Side-chain swaps in a nanobody against a BsuPI domain

A surface of strands and loops that mixes acidic side chains, small nonpolar patches and exposed backbone poses an awkward chemical problem: a binder has to cover it while compensating the polar groups for the water they lose. The site considered here, on an intracellular proteinase inhibitor BsuPI domain-containing protein, is such a surface, and the binder is a nanobody. All structures and effects on binding are computed judgments of a predicted interface, and none has been measured.

Target sequence: MALVGTLDLLTNPDRVSFAFTVENDGDEPVTLSFRDARTADFVVLDGEDERWRWSDEKVFAQMLRSTELVPGDAVTYDGEWSEPEPGTYTAVAILEAEELDCEARAAFSV

Starting nanobody: QVQLQESGGGLVQPGGSLRLSCAASGYPISLYNMNWVRQAPGEGREWVSGINYPKGKTYYADSVKGRFTIARDNVKNTLYLLMDSLKSDDTAVYYCARRDLWSGDNASTVYWGQGTQVTVSS

Backbone model:
């Protein structure tokens, strides 16, 4: 696949900020298609247990969206986990595009 | 506030060469993904070449690979497209484009110049 995901985090005692970057490192344009306003999601795992999911706290309008990524393009999606419980976790960022998959993982402590 | 001005187009014979320029103002082009896009009569816009931020890696459509070269001059804040071995299929208006794809929820913006005509004809 031509899509490369990178997940960067900034941790504080009162929040964890996520930045998920999706890059087209291939040789041809691709189109990201979405059926609603949810374009990316963020999950925090404690071991294999899902502790938190960004989309659980959201309401998404249904709207069709598309974004073209030409080679070398990158798009960044943001999320935040407010008032996290202290611990050591794995963050997973997930692209919610139709027909194209991209995810990234990062370990962190808060 | 971003302005892009293309120049350097013209009429050339097949096999000829041209250098297109795109003068940018407002922000340094070295901090953005910069691209060339073309539109032939009666067709949609076709991506041609790009140079990315921050590494400056270059990308080319298969139709121009080996014949076109994208370059930038950060002092003059100018993007170039060097075109060699031109074919009649290369006839199009060529646009310089800055693609700002920051967030999935926020509006992405593509800034365009006014374009410069390239005509390849014997």
């Amino acid at each position: 696949m031509a899509l490369v995901g990178t997940l960067d985090l900034l941790t504080n005692p009162d929040r964890v900020s996520f930045a998920f970057t999706v890059e087209n490192d291939g040789d041809e344009p691709v189109t990201l298609s979405f059926r609603d306003a949810r374009t990316a999601d963020f999950v925090v795992l404690d071991g294999e247990d899902e502790r938190w999911r960004w989309s659980d706290e959201k309401v998404f309008a249904q709207m069709l969206r598309s974004t073209e990524l030409v080679p070398g393009d990158a798009v960044t999606y943001d999320g935040e986990w407010s008032e996290p419980e202290p611990g050591t976790y794995t963050a997973v960022a997930i692209l919610e595009a139709e027909e194209l998959d991209c995810e990234a993982r990062a370990a962190f402590s808060v | 506030q971003v302005q892009l001005q293309e120049s350097g187009g013209g009429l050339v014979q097949p096999g000829g060469s041209l250098r297109l320029s795109c003068a940018a103002s407002g922000y340094p082009i070295s901090l953005y993904n910069m691209n060339w896009v073309r539109q032939a009569p009666g067709e949609g816009r076709e991506w041609v070449s790009g140079i990315n931020y921050p590494k400056g890696k270059t990308y080319y459509a298969d139709s121009v690979k080996g014949r076109f070269t994208i370059a930038r001059d950060n002092v003059k804040n100018t993007l170039y497209l060097l075109m060699d071995s031109l074919k009649s299929d290369d006839t199009a208006v060529y646009y310089c484009a800055r693609r700002d794809l920051w967030s999935g929820d926020n509006a992405s913006t593509v800034y365009w110049g006014q374009g410069t005509q390239v005509t390849v004809s014997s």

Numbering runs sequentially along each chain, with no antibody scheme. Each mutant is made from the parent, meaning the best design so far, and compared with it. Swaps are always in the nanobody.

We begin with S103->M in CDR3, where the serine's backbone hydrogen-bonds to the backbone of target T76. There is reason to expect that this swap makes binding neither stronger nor weaker. Methionine rests against T76, and the backbone bond passes to the nanobody's G104, apparently an even exchange. The parent keeps serine.

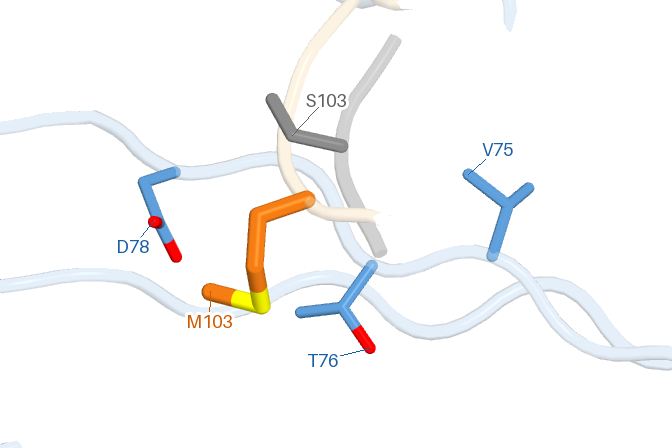
S103->M beside target V75, T76 and D78, with the old side chain in gray, the new one in orange and target residues in blue. Here and below, any dashes link polar atoms that lie close in one sampled model; the description keeps to bonds found in a majority of the models.

Y59->T replaces a CDR2 tyrosine that hydrogen-bonds to target D25 and lies against P71 and G72. For this mutant, we'd expect binding to be weaker than the parent's. Its placement on the target is uncertain, so no new contacts can be described, but threonine is probably too short to cover the loop as the ring does.

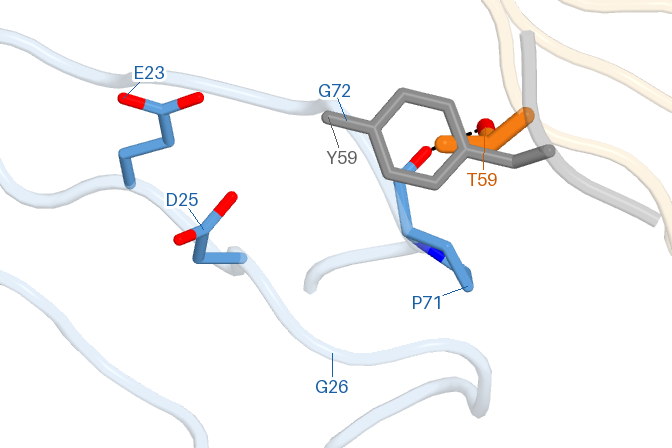
Y59->T with target E23, D25, G26, P71 and G72.

N52->H, also in CDR2, changes an asparagine that sits against target G72. What happens to predicted binding is that it goes down. No dependable model of the complex emerges. One possibility is that the larger ring fits poorly so close to the target's backbone.

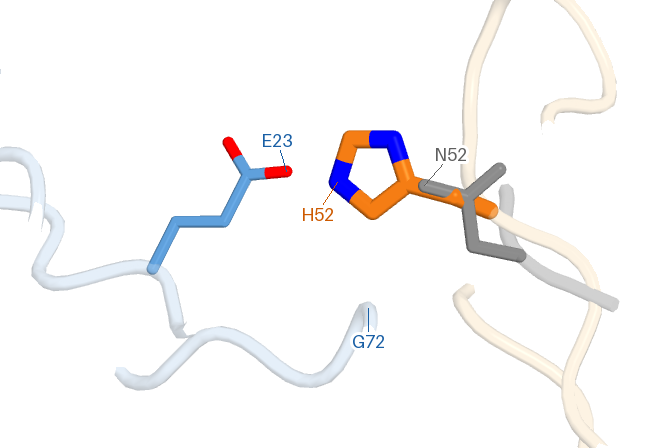
N52->H with target E23 and G72.

Y59->R puts a long, positive side chain in place of the tyrosine touching target D25, P71 and G72. Next to the parent, this mutant is predicted to bind worse. Arginine could in principle pair with D25, but the bound arrangement is unresolved. A flexible chain may be a poor substitute for a flat ring here, even with a suitable charge.

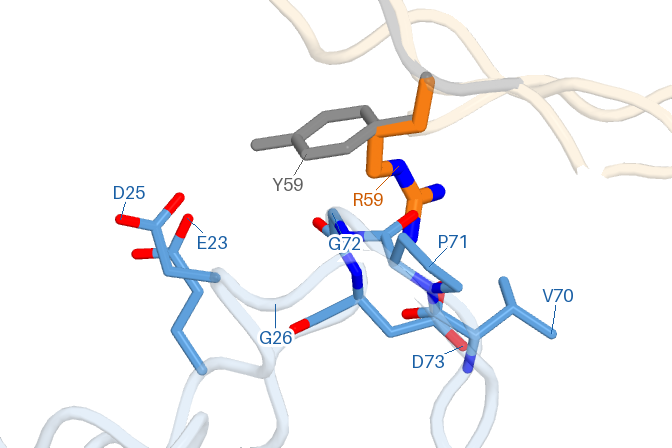
Y59->R laid onto the parent's pose, with target residues including D25, P71, G72 and D73.

N52->D gives the residue beside target G72 a negative charge while keeping nearly the same shape. With this swap, the modelled association seems to deteriorate. The new contacts are uncertain, although repulsion from nearby target E23 is a reasonable guess at the cause.

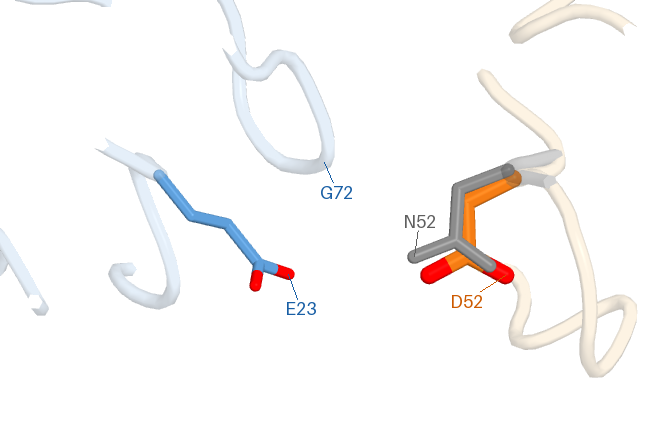
N52->D laid onto the parent's pose, with target E23 and G72.

K57->T exchanges a CDR2 lysine that forms a salt bridge with target D25. In the prediction, it seems to hurt binding. The mutant cannot be positioned reliably, but a short, neutral threonine cannot make that salt bridge, which is the likely cost. The starting design is still the parent.

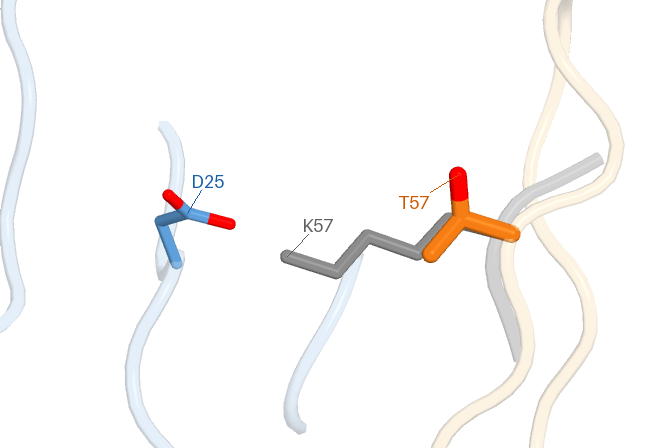
K57->T laid onto the parent's pose, with target D25.

S103->R returns to the serine whose backbone pairs with target T76. There is reason to expect that this swap makes binding stronger. The arginine holds no consistent contact with the target in this model, while the nanobody's G104 takes up the backbone bond to T76. Methionine produces the same shift without a benefit, so the contacts do not explain the gain; general attraction to an acidic surface may contribute. This mutant becomes the parent.

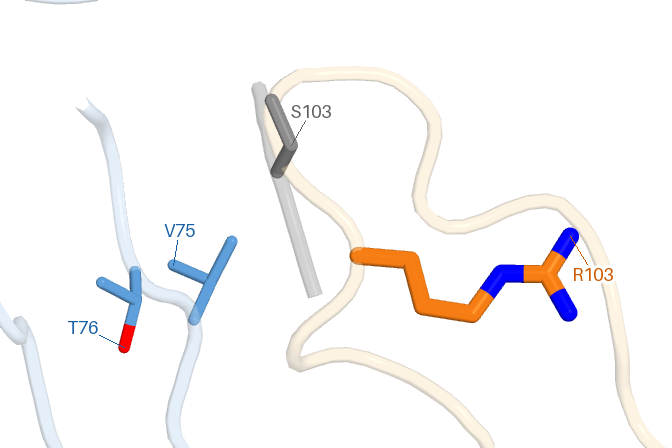
S103->R with target V75 and T76.

N52->D is now made with R103 present, and the asparagine again starts out against target G72. We'd expect binding to be far weaker than the parent's. Once more there is no trustworthy bound structure. The added positive charge in CDR3 apparently does not offset a carboxylate near target E23, and N52 stays.

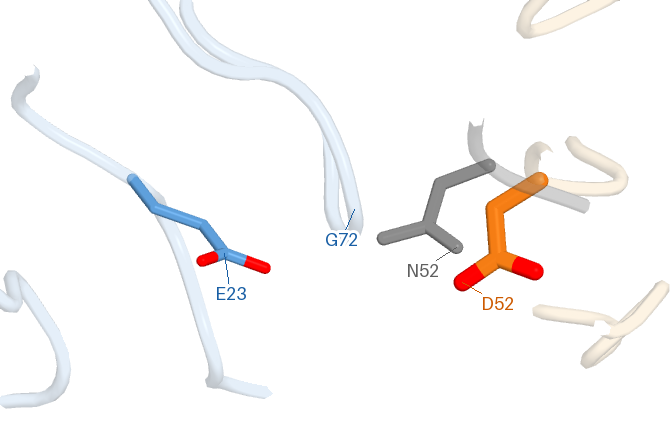
N52->D in the R103 parent, with target E23 and G72.

L101->N trades a nonpolar CDR3 side chain for a polar one of similar size. The leucine touches target D73 and V75 in the starting design, but in the current parent it only grazes A74. Predicted binding goes up sharply. Asparagine nestles against A74 and hydrogen-bonds to its backbone, while the nanobody's N33 loses its bond to the backbone of target G72. The likely advantage is that an amide can satisfy an exposed polar group on a strand, which leucine cannot do. N101 joins R103 in the parent.

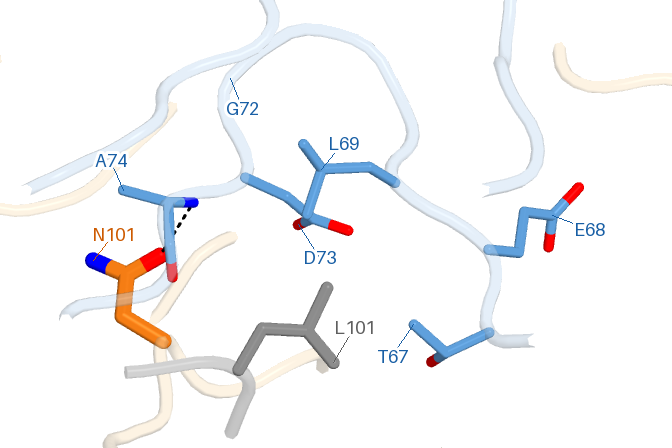
L101->N with target T67, E68, L69, G72, D73 and A74.

Y59->F removes just the hydroxyl from the tyrosine, which in this parent hydrogen-bonds to target D25 and lies against D25, P71 and G72. Next to the parent, the mutant is predicted to bind about equally well. Phenylalanine gives up the hydrogen bond and preserves the packing. Taken with the threonine and arginine mutants, this suggests that the aromatic ring matters more than its hydroxyl. The parent retains tyrosine.

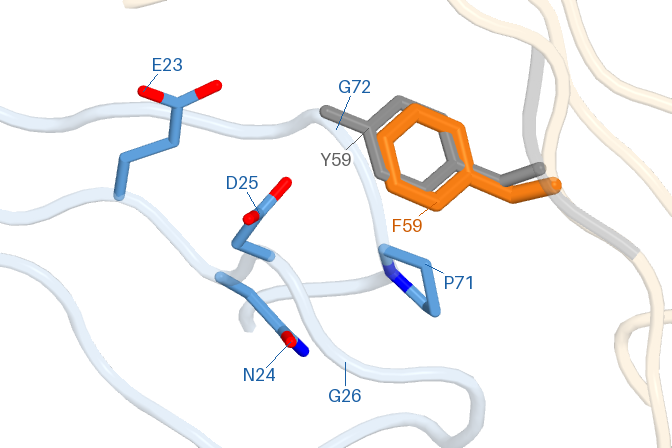
Y59->F with target E23, N24, D25, G26, P71 and G72.

A107->P alters a CDR3 alanine that only brushes target T67. With this swap, the computed association seems to improve. Proline makes fuller contact with T67, although the salt bridge between nanobody D105 and target R65 disappears. Its ring offers more nonpolar surface and restricts the loop's backbone, and either effect might outweigh the lost charge pair. P107 is carried forward with N101 and R103.

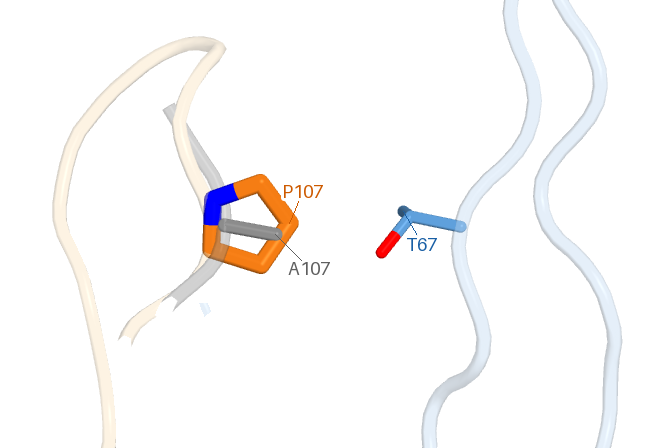
A107->P with target T67.

N33->H changes a CDR1 asparagine that now hydrogen-bonds to target D73. The swap seems to hurt predicted binding badly. Yet histidine keeps a bond to D73, adds one to the backbone of target P71 and presses against G72 and D73, while nanobody D105 regains its salt bridge with target R65. These contacts do not account for the loss. The larger ring may strain the fit, and a busier interface need not be a more favorable one. The parent is unchanged.

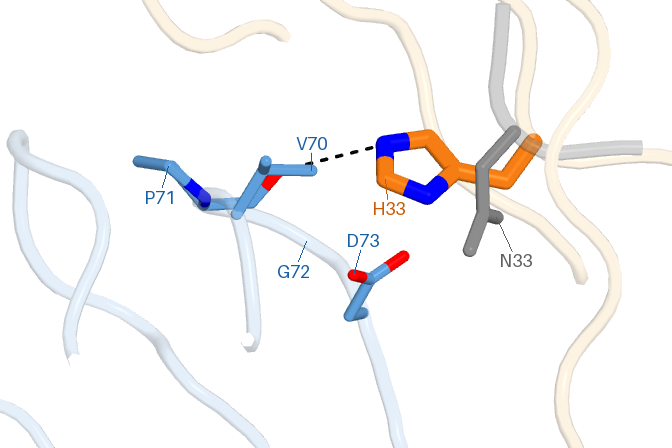
N33->H with target V70, P71, G72 and D73.

R99->H replaces a CDR3 arginine that hydrogen-bonds to the backbone of target E68, lies along V70 and D73, and forms a salt bridge with D73. There is reason to expect that this makes binding much weaker. Histidine still touches V70 and D73, but the salt bridge gives way to a hydrogen bond and the link to E68 is gone. Being shorter and mostly uncharged, it probably cannot serve both partners. The pairing of nanobody D105 with target R65 returns without rescuing the mutant, and R99 stays.

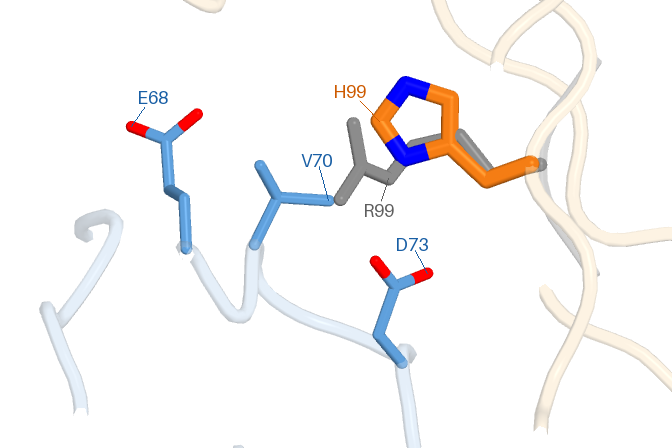
R99->H with target E68, V70 and D73.

N101->P swaps the asparagine that touches target A74 and bonds to its backbone. For this mutant, we'd expect binding to be far weaker than the parent's. Proline finds no lasting contact, and its neighbors suffer too: R99 loses its bond to target E68, and W102 its backbone pairing with target A74. Nanobody W102 and D105 gain contacts with target T67 and R65, respectively. Proline lacks the side-chain amide and probably also bends the loop away from its backbone partners. The parent keeps N101.

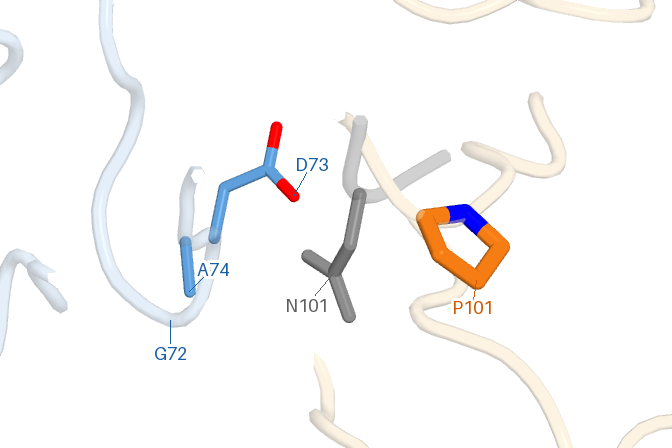
N101->P with target G72, D73 and A74.

G104->P changes the CDR3 glycine whose backbone hydrogen-bonds to that of target T76. What happens to predicted binding is that it falls steeply. Proline leans on target Y77, and the bond to T76 is absent. With no backbone NH and little freedom to rotate, proline seems unable to continue the pairing along this strand, so glycine remains.

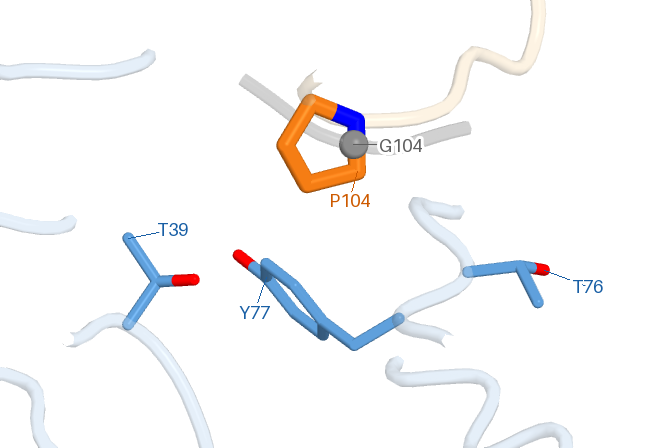
G104->P with target T39, T76 and Y77.

G104->K places a long, positive side chain on that same backbone partner of target T76. Next to the parent, this mutant is predicted to bind far worse, and its position on the target is unclear. Lysine does have a backbone NH, so the lack of one cannot explain both swaps. More likely, this position needs glycine's small size or its unusual range of backbone angles.

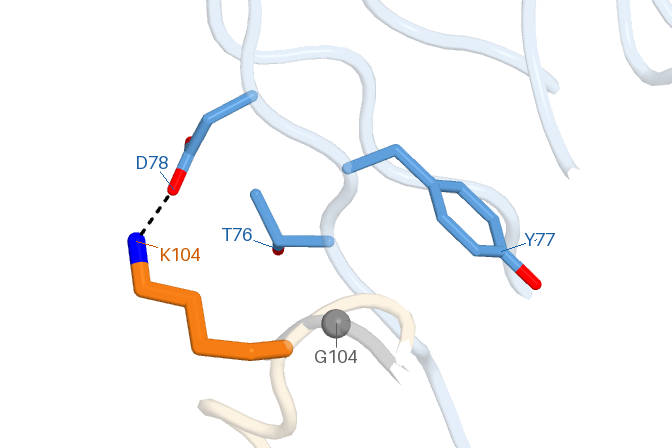
G104->K with target T76, Y77 and D78.

The best design of the series carries L101->N, S103->R and A107->P. It is predicted to bind far better than the start, and its interface is modelled with confidence.

Final nanobody: QVQLQESGGGLVQPGGSLRLSCAASGYPISLYNMNWVRQAPGEGREWVSGINYPKGKTYYADSVKGRFTIARDNVKNTLYLLMDSLKSDDTAVYYCARRDNWRGDNPSTVYWGQGTQVTVSS

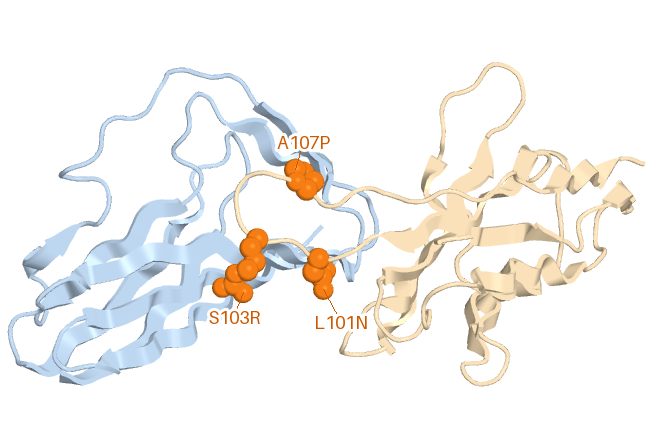
The whole final complex, with the target in pale blue, the nanobody in pale orange and the side chains that differ from the start as orange spheres.

Against this target, the predictions favor a CDR3 that pairs with the strand running from target A74 to T76. In the final model, nanobody W102 and G104 supply the backbone bonds, W102 also covers target L69 and V75, and an asparagine at 101 reaches the backbone of target A74. Arginine is favored at 99, where it spans target E68 and D73, and at 103, where in the final model it touches target T76 and forms a salt bridge with D78. Proline suits 107, against target T67.

Around the target's loops, the predictions favor an aromatic ring at nanobody position 59, small neutral amides at 33 and 52 for target D73 and E23, and lysine at 57 for target D25. Nanobody W47 covers target P29, V70 and P71, and nanobody K55 and K65 pair with target E23 and D27, although no swap tests these positions. The changes to avoid in the binder are histidine at 33, 52 or 99, a negative charge at 52, loss of the charge at 57 or the ring at 59, proline at 101, and replacement of the glycine at 104.